Engineer: What is the target, and where on it does the binder sit?

Analyst: It is a bacterial thermonuclease family protein, possibly shown as a single domain; well-known relatives cut DNA and RNA. The site is one face of a helix plus neighbouring strands and a loop. The structures here are computed, not measured, and each change in predicted binding reflects how a structure prediction model rates that variant's interface.

Engineer: These are the starting sequences.
Target: MNVPVLSYLLVLGLLGACSSGASQSGEGSVIEGTAVVVDGDGVEIDGRKIRLFGIDAPETGQYCERDDGVRWRCGQYSTVELDRLAGGRRLSCEVKDVDPYDRPVAVCRAGDRDIAAEQVRGGWAVAYRRYSERYIELEDEARRARRGVWQGSFEKPWDWRRRMREN
Starting binder, 66 residues: MDIFEAYLYVLQNRSDEETMKFIAKQIVRRLKRDPELIKKVEELMSKLDPEKRKKFQKIYEELKAQ

Analyst: The target's helix offers Gln76, Tyr77, Thr79, Val80, Asp83 and Arg84. Beside it lie Thr34, Val36, Val37, Trp72, Arg73 and Gly88 in strands, and Gly87 in a loop. The site is therefore mixed: some greasy surface, an aromatic ring, and an acid at Asp83. The binder's helix 1 covers much of it through Ile3, Ala6, Tyr7, Tyr9 and Val10, while helix 2 brings Phe22, Gln26, Arg29 and Arg30.

Engineer: Start with R30K/K40H, in helices 2 and 3. How does that design fare?

Analyst: It comes out behind in the prediction, so the start remains the best design so far. Lys30 keeps the salt bridge that Arg30 made with the target's Asp83, and residue 40 has no steady target contact either way. The visible loss is next door: the binder's Arg29 gives up its salt bridge with Asp83 and its packing on Gly88. Perhaps that lost charge pairing matters, but the two substitutions are not separated.

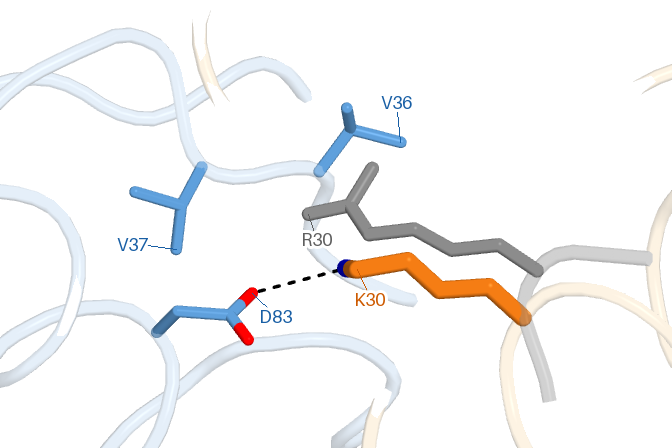
R30K, with the old side chain in gray, the new one in orange and the target's Val36, Val37 and Asp83 in blue. Only one of the repeated predictions is pictured each time, with dashes for its possible hydrogen bonds; a bond that most other predictions lack is treated as absent in the text.

Engineer: Next is A6E/R33K, one substitution in each of the first two helices.

Analyst: This one falls far behind, and the start is kept. Ala6 packs on the target's Gln76 and Thr79, and Arg33 only grazes Thr34, Ala35 and Val36. The model settles on no reliable placement for the variant, so its new contacts cannot be read. A plausible reason is that glutamate is too large and charged for the spot a small alanine fills.

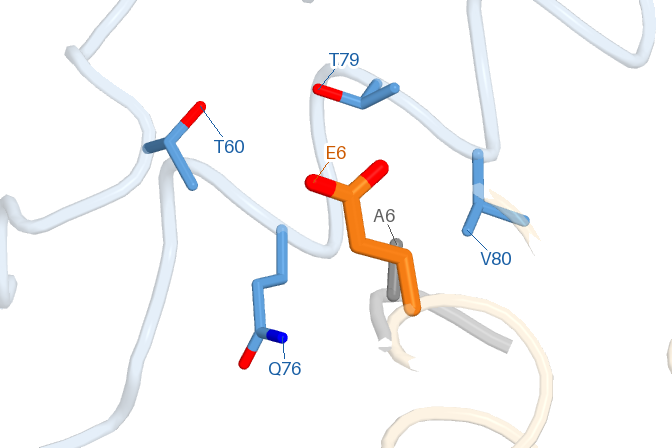
A6E beside the target's Thr60, Gln76, Thr79 and Val80.

Engineer: What about I3V/Y9S, both in helix 1?

Analyst: Far behind again, with no change to the best design so far. Ile3 packs on the target's Thr79 and Asp83. Tyr9 does more: its side chain hydrogen-bonds to the backbone of Arg73 and packs on Arg73, Gln76 and Tyr77. The variant has no dependable predicted pose. Serine is much smaller than tyrosine and has no ring, which may leave that area poorly filled, though I3V could contribute.

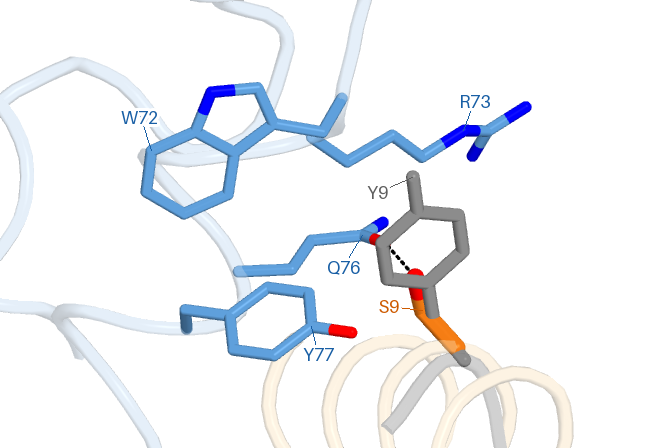
Y9S beside the target's Trp72, Arg73, Gln76 and Tyr77.

Engineer: Now R29K/R30K, neighbours in helix 2.

Analyst: The design comes out behind, and the start stands. Lys30 still forms a salt bridge with the target's Asp83. Lys29 loses the one Arg29 made there, along with its packing on Gly87 and Gly88, and gains a hydrogen bond to the backbone of Gly87. Keeping positive charge at both positions is evidently not enough; lysine's smaller charged group may serve less well here than arginine's.

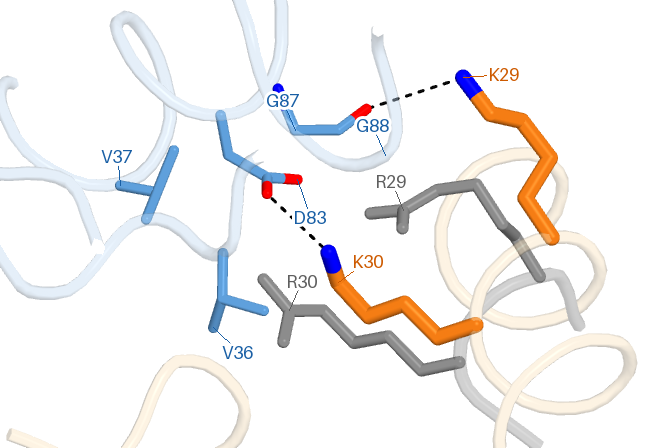
R29K and R30K beside the target's Val36, Val37, Asp83, Gly87 and Gly88.

Engineer: And M1N/V10W, at the first residue and in helix 1?

Analyst: It drops far behind, so nothing is carried forward. Met1 packs on the target's Thr60, and Val10 on Tyr77 and Val80. With the variant, the model cannot place the binder with confidence. Tryptophan is far bulkier than valine and may not fit against those two residues, but asparagine also replaces a greasy side chain with a polar one, and the pair cannot be untangled.

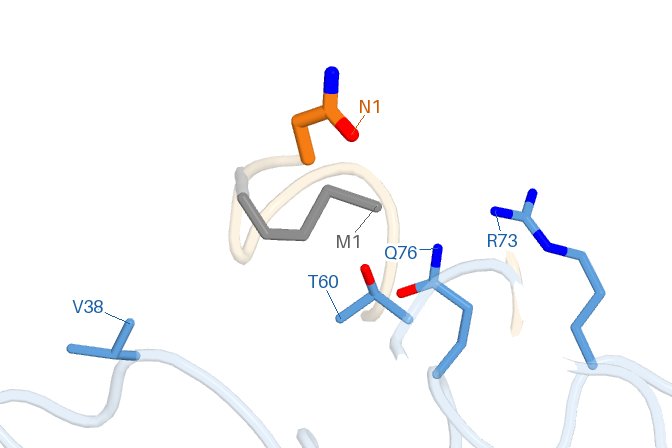
M1N, with the variant laid onto the earlier design's pose, beside the target's Val38, Thr60, Arg73 and Gln76.

Engineer: Try M1F/Y9L, which puts other greasy side chains at positions 1 and 9.

Analyst: Also far behind; the start is still the reference. Tyr9's contacts with the target's Arg73, Gln76 and Tyr77 are at stake again, as is Met1's packing on Thr60, and again no trustworthy pose emerges. Leucine is greasy but cannot make the hydrogen bond that tyrosine's side chain gives, which is one possible reason. M1F may share the blame.

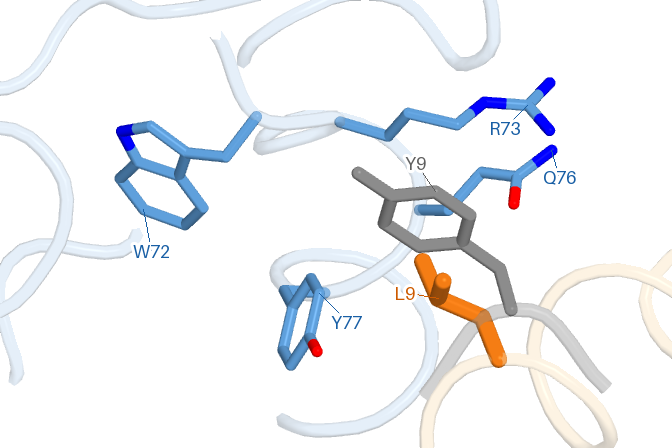
Y9L beside the target's Trp72, Arg73, Gln76 and Tyr77.

Engineer: A6D/R29E places an acid in each of the first two helices.

Analyst: That design comes out behind, and the best design so far is unchanged. Asp6 keeps the packing on the target's Gln76 and Thr79 and even adds a hydrogen bond to Gln76. Glu29, however, holds no steady contact, where Arg29 had a salt bridge with Asp83 and packed on Gly87 and Gly88. The likeliest reason is charge: an acid there would be repelled by Asp83.

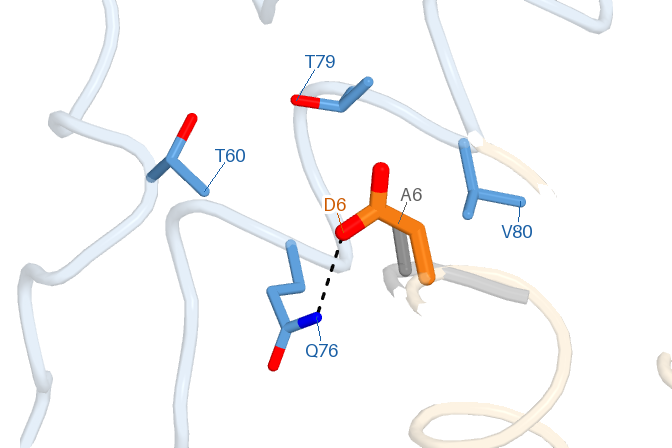
A6D beside the target's Thr60, Gln76, Thr79 and Val80.

Engineer: M1Q/Q26K changes the first residue and one in helix 2.

Analyst: It ranks behind, leaving the start in place. Gln1 only brushes the target's Val38 and Thr60. Lys26 still packs on Asp83 and hydrogen-bonds to the backbone of Asp83 and Gly87, whereas Gln26 hydrogen-bonded to Asp83 itself. Meanwhile Arg29 loses its salt bridge with Asp83 and its packing on Gly88. Possibly the new lysine competes with Arg29 for the same acid.

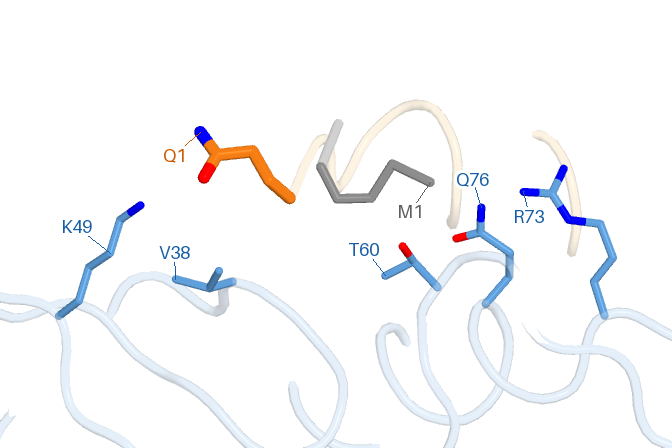
M1Q beside the target's Val38, Lys49, Thr60, Arg73 and Gln76.

Engineer: What does A6I/Y7H do, on adjacent residues of helix 1?

Analyst: It lands far behind, so the start is retained. Ala6 packs on the target's Gln76 and Thr79, and Tyr7 hydrogen-bonds to Asp83. The variant's pose is too uncertain to show what replaces those contacts. Isoleucine's extra bulk may crowd the place of alanine, but histidine is also a smaller ring than tyrosine's, and either could be responsible.

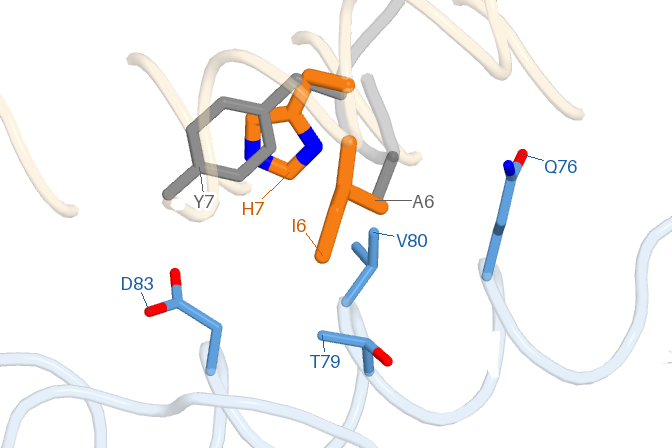
A6I and Y7H beside the target's Gln76, Thr79, Val80 and Asp83.

Engineer: And A6L/Y7R, at the same two positions?

Analyst: Far behind as well, with no update. The same contacts are put at risk, and once more the model commits to no clear pose. Arginine's positive charge should suit the target's Asp83, so charge alone does not rescue this pair. Leucine, like isoleucine, is much larger than alanine, which fits the idea of a tight spot without proving it.

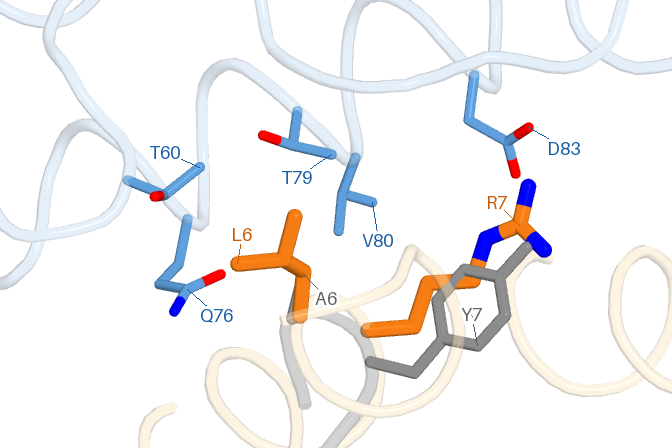
A6L and Y7R, with the variant laid onto the earlier design's pose, beside the target's Thr60, Gln76, Thr79, Val80 and Asp83.

Engineer: The triple V10I/F22M/R29H touches helix 1 once and helix 2 twice.

Analyst: The prediction puts it far behind, and the start holds. Ile10 keeps Val10's packing on the target's Tyr77 and Val80. Met22 keeps Arg84 but loses Val80, which Phe22 also covered. His29 merely skims Gly87, Gly88 and Arg89, without Arg29's salt bridge to Asp83. Ala6, itself unchanged, stops packing on Thr79. The weakened contacts of helix 2 are the likelier cause, though the three substitutions come together.

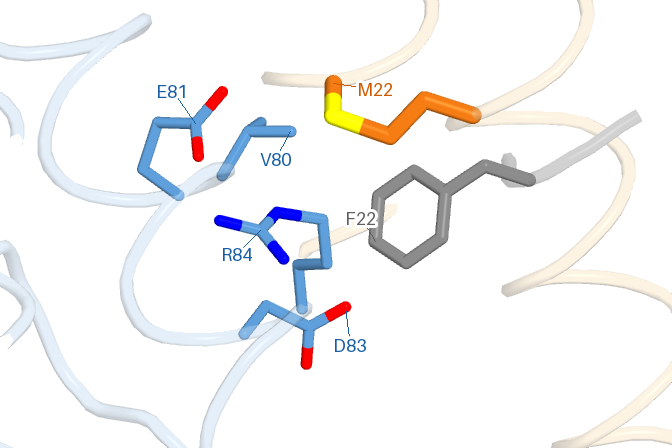
F22M beside the target's Val80, Glu81, Asp83 and Arg84.

Engineer: Consider E5M/N13H, both in helix 1.

Analyst: This pair comes out level with the start, which remains the best design so far. Residue 5 grazes the target's Gln76 and residue 13 grazes Tyr77, before and after alike. Both seem to sit at the rim of the interface, where a change of side chain costs little and gains little.

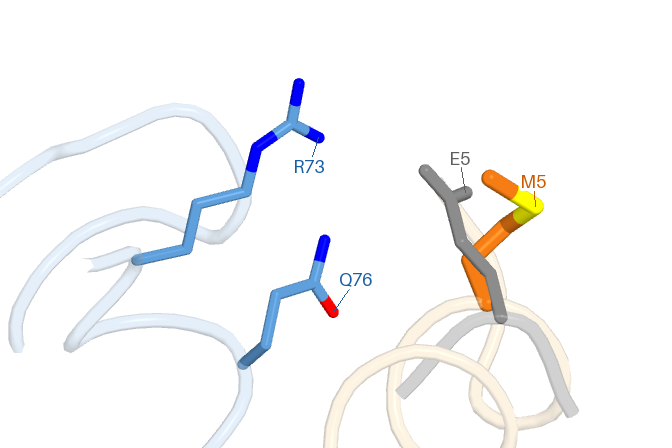
E5M beside the target's Arg73 and Gln76.

Engineer: I3V/Y9N returns to positions 3 and 9.

Analyst: It comes out behind, and the start is kept. Val3 only grazes the target's Val37, Val38 and Thr79, where Ile3 packed on Thr79 and Asp83. Asn9 still packs on Arg73 and Gln76 and hydrogen-bonds to Gln76, but loses Tyr77 and the bond to Arg73's backbone. Arg33 gains packing on Val36. The same I3V paired with serine at position 9 fell further, so asparagine is the better tolerated of the two, perhaps because it is larger.

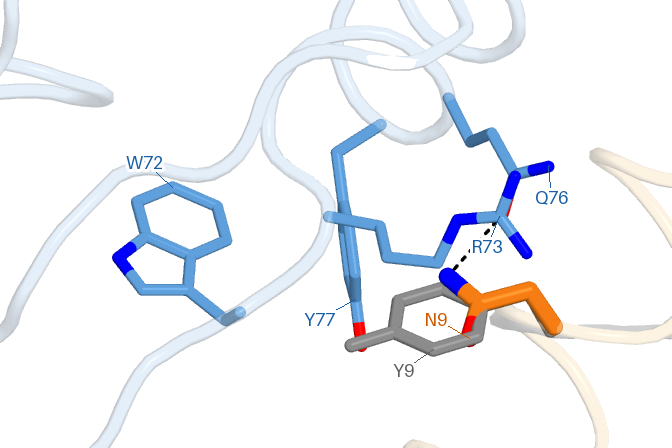
Y9N beside the target's Trp72, Arg73, Gln76 and Tyr77.

Engineer: Next, D2S/L31V, one in each of the first two helices.

Analyst: This design comes out ahead and becomes the best design so far, so both substitutions are carried forward. Neither residue has a steady target contact, before or after. The contacts therefore don't explain the gain, and nothing shows which substitution brings it.

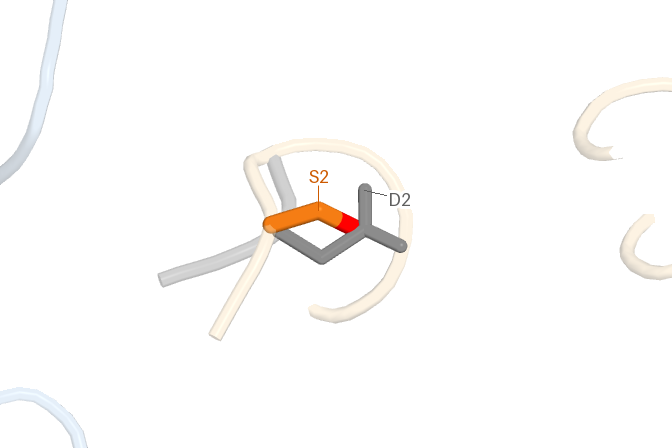
D2S, with no target residue close enough to be drawn.

Engineer: On that new background, take S2D/R29K, which restores the original aspartate at position 2.

Analyst: It falls far behind, so Ser2 and Arg29 stay. Residue 2 still touches nothing steadily. Lys29 only skims the target's Gly87, while Arg29 had a salt bridge with Asp83 and packed on both glycines. Arg14 gains packing on Tyr77, which evidently does not compensate. Losing the arginine contacts is a reasonable explanation, but the return of Asp2 may count too.

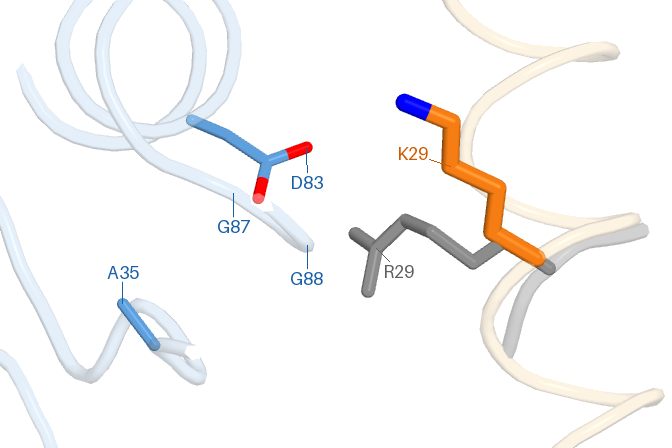
R29K beside the target's Ala35, Asp83, Gly87 and Gly88.

Engineer: And M1Q/K25G/K55R, spread over the first residue, helix 2 and helix 4?

Analyst: It comes out ahead, and all three substitutions are carried forward. Gln1 gives up Met1's packing on the target's Thr60, and positions 25 and 55 have no steady contact in either version. Arg14 gains packing on Tyr77, yet Arg29 loses its salt bridge with Asp83. These mixed contacts leave the gain unexplained, and it belongs to the three together.

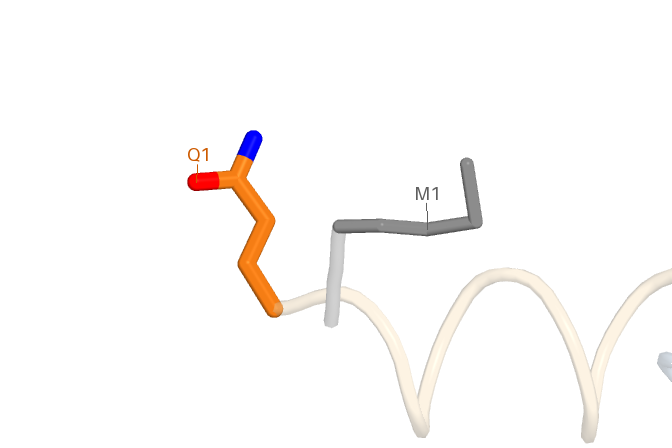
M1Q, with the old binder laid onto the new pose and no target residue close enough to be drawn.

Engineer: So which design is the overall best?

Analyst: That last one, which carries M1Q/D2S/K25G/L31V/K55R relative to the start and is predicted to be far ahead of it.
Final binder: QSIFEAYLYVLQNRSDEETMKFIAGQIVRRVKRDPELIKKVEELMSKLDPEKRKRFQKIYEELKAQ

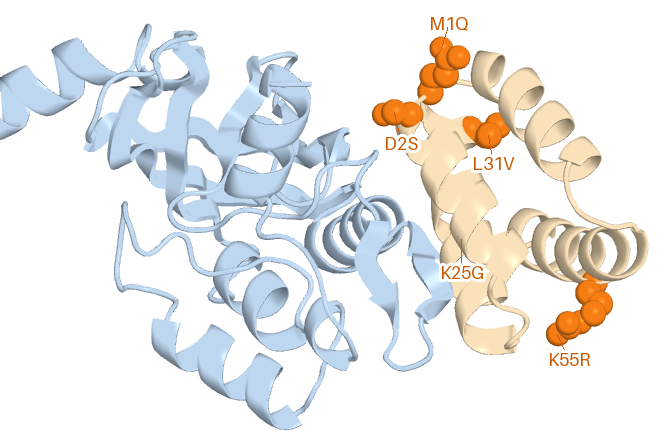
The whole final complex, with the target in pale blue, the binder in pale orange and the side chains that differ from the start as orange spheres.

Engineer: What does this target want from a binder?

Analyst: The predictions favor keeping the two-helix core. On helix 1, position 9 wants tyrosine, whose ring and hydrogen bond serve Arg73, Gln76 and Tyr77; serine, leucine and asparagine all trail. Position 6 favors small alanine, since designs with acids or larger greasy residues there all lose ground. Ile3, Tyr7 and Val10 also look worth keeping, though their substitutions were never tested alone.

On helix 2, Phe22 covers Val80 and Arg84, while Gln26 and Arg30 engage Asp83. Lysine at 30 keeps the salt bridge, so its cost is unclear. Position 29 favors arginine: every design with lysine, glutamate or histidine there falls behind. Yet the final design does without that residue's salt bridge, keeping its packing on Gly88, so the salt bridge is not indispensable.

What to avoid, then, is bulk or charge at position 6, loss of the ring at 9, and an acid facing Asp83. Position 1 is less clear-cut, since glutamine appears in both a losing and a winning design. The gains themselves come from substitutions with little or no target contact, a reminder that contacts alone do not account for everything the model predicts.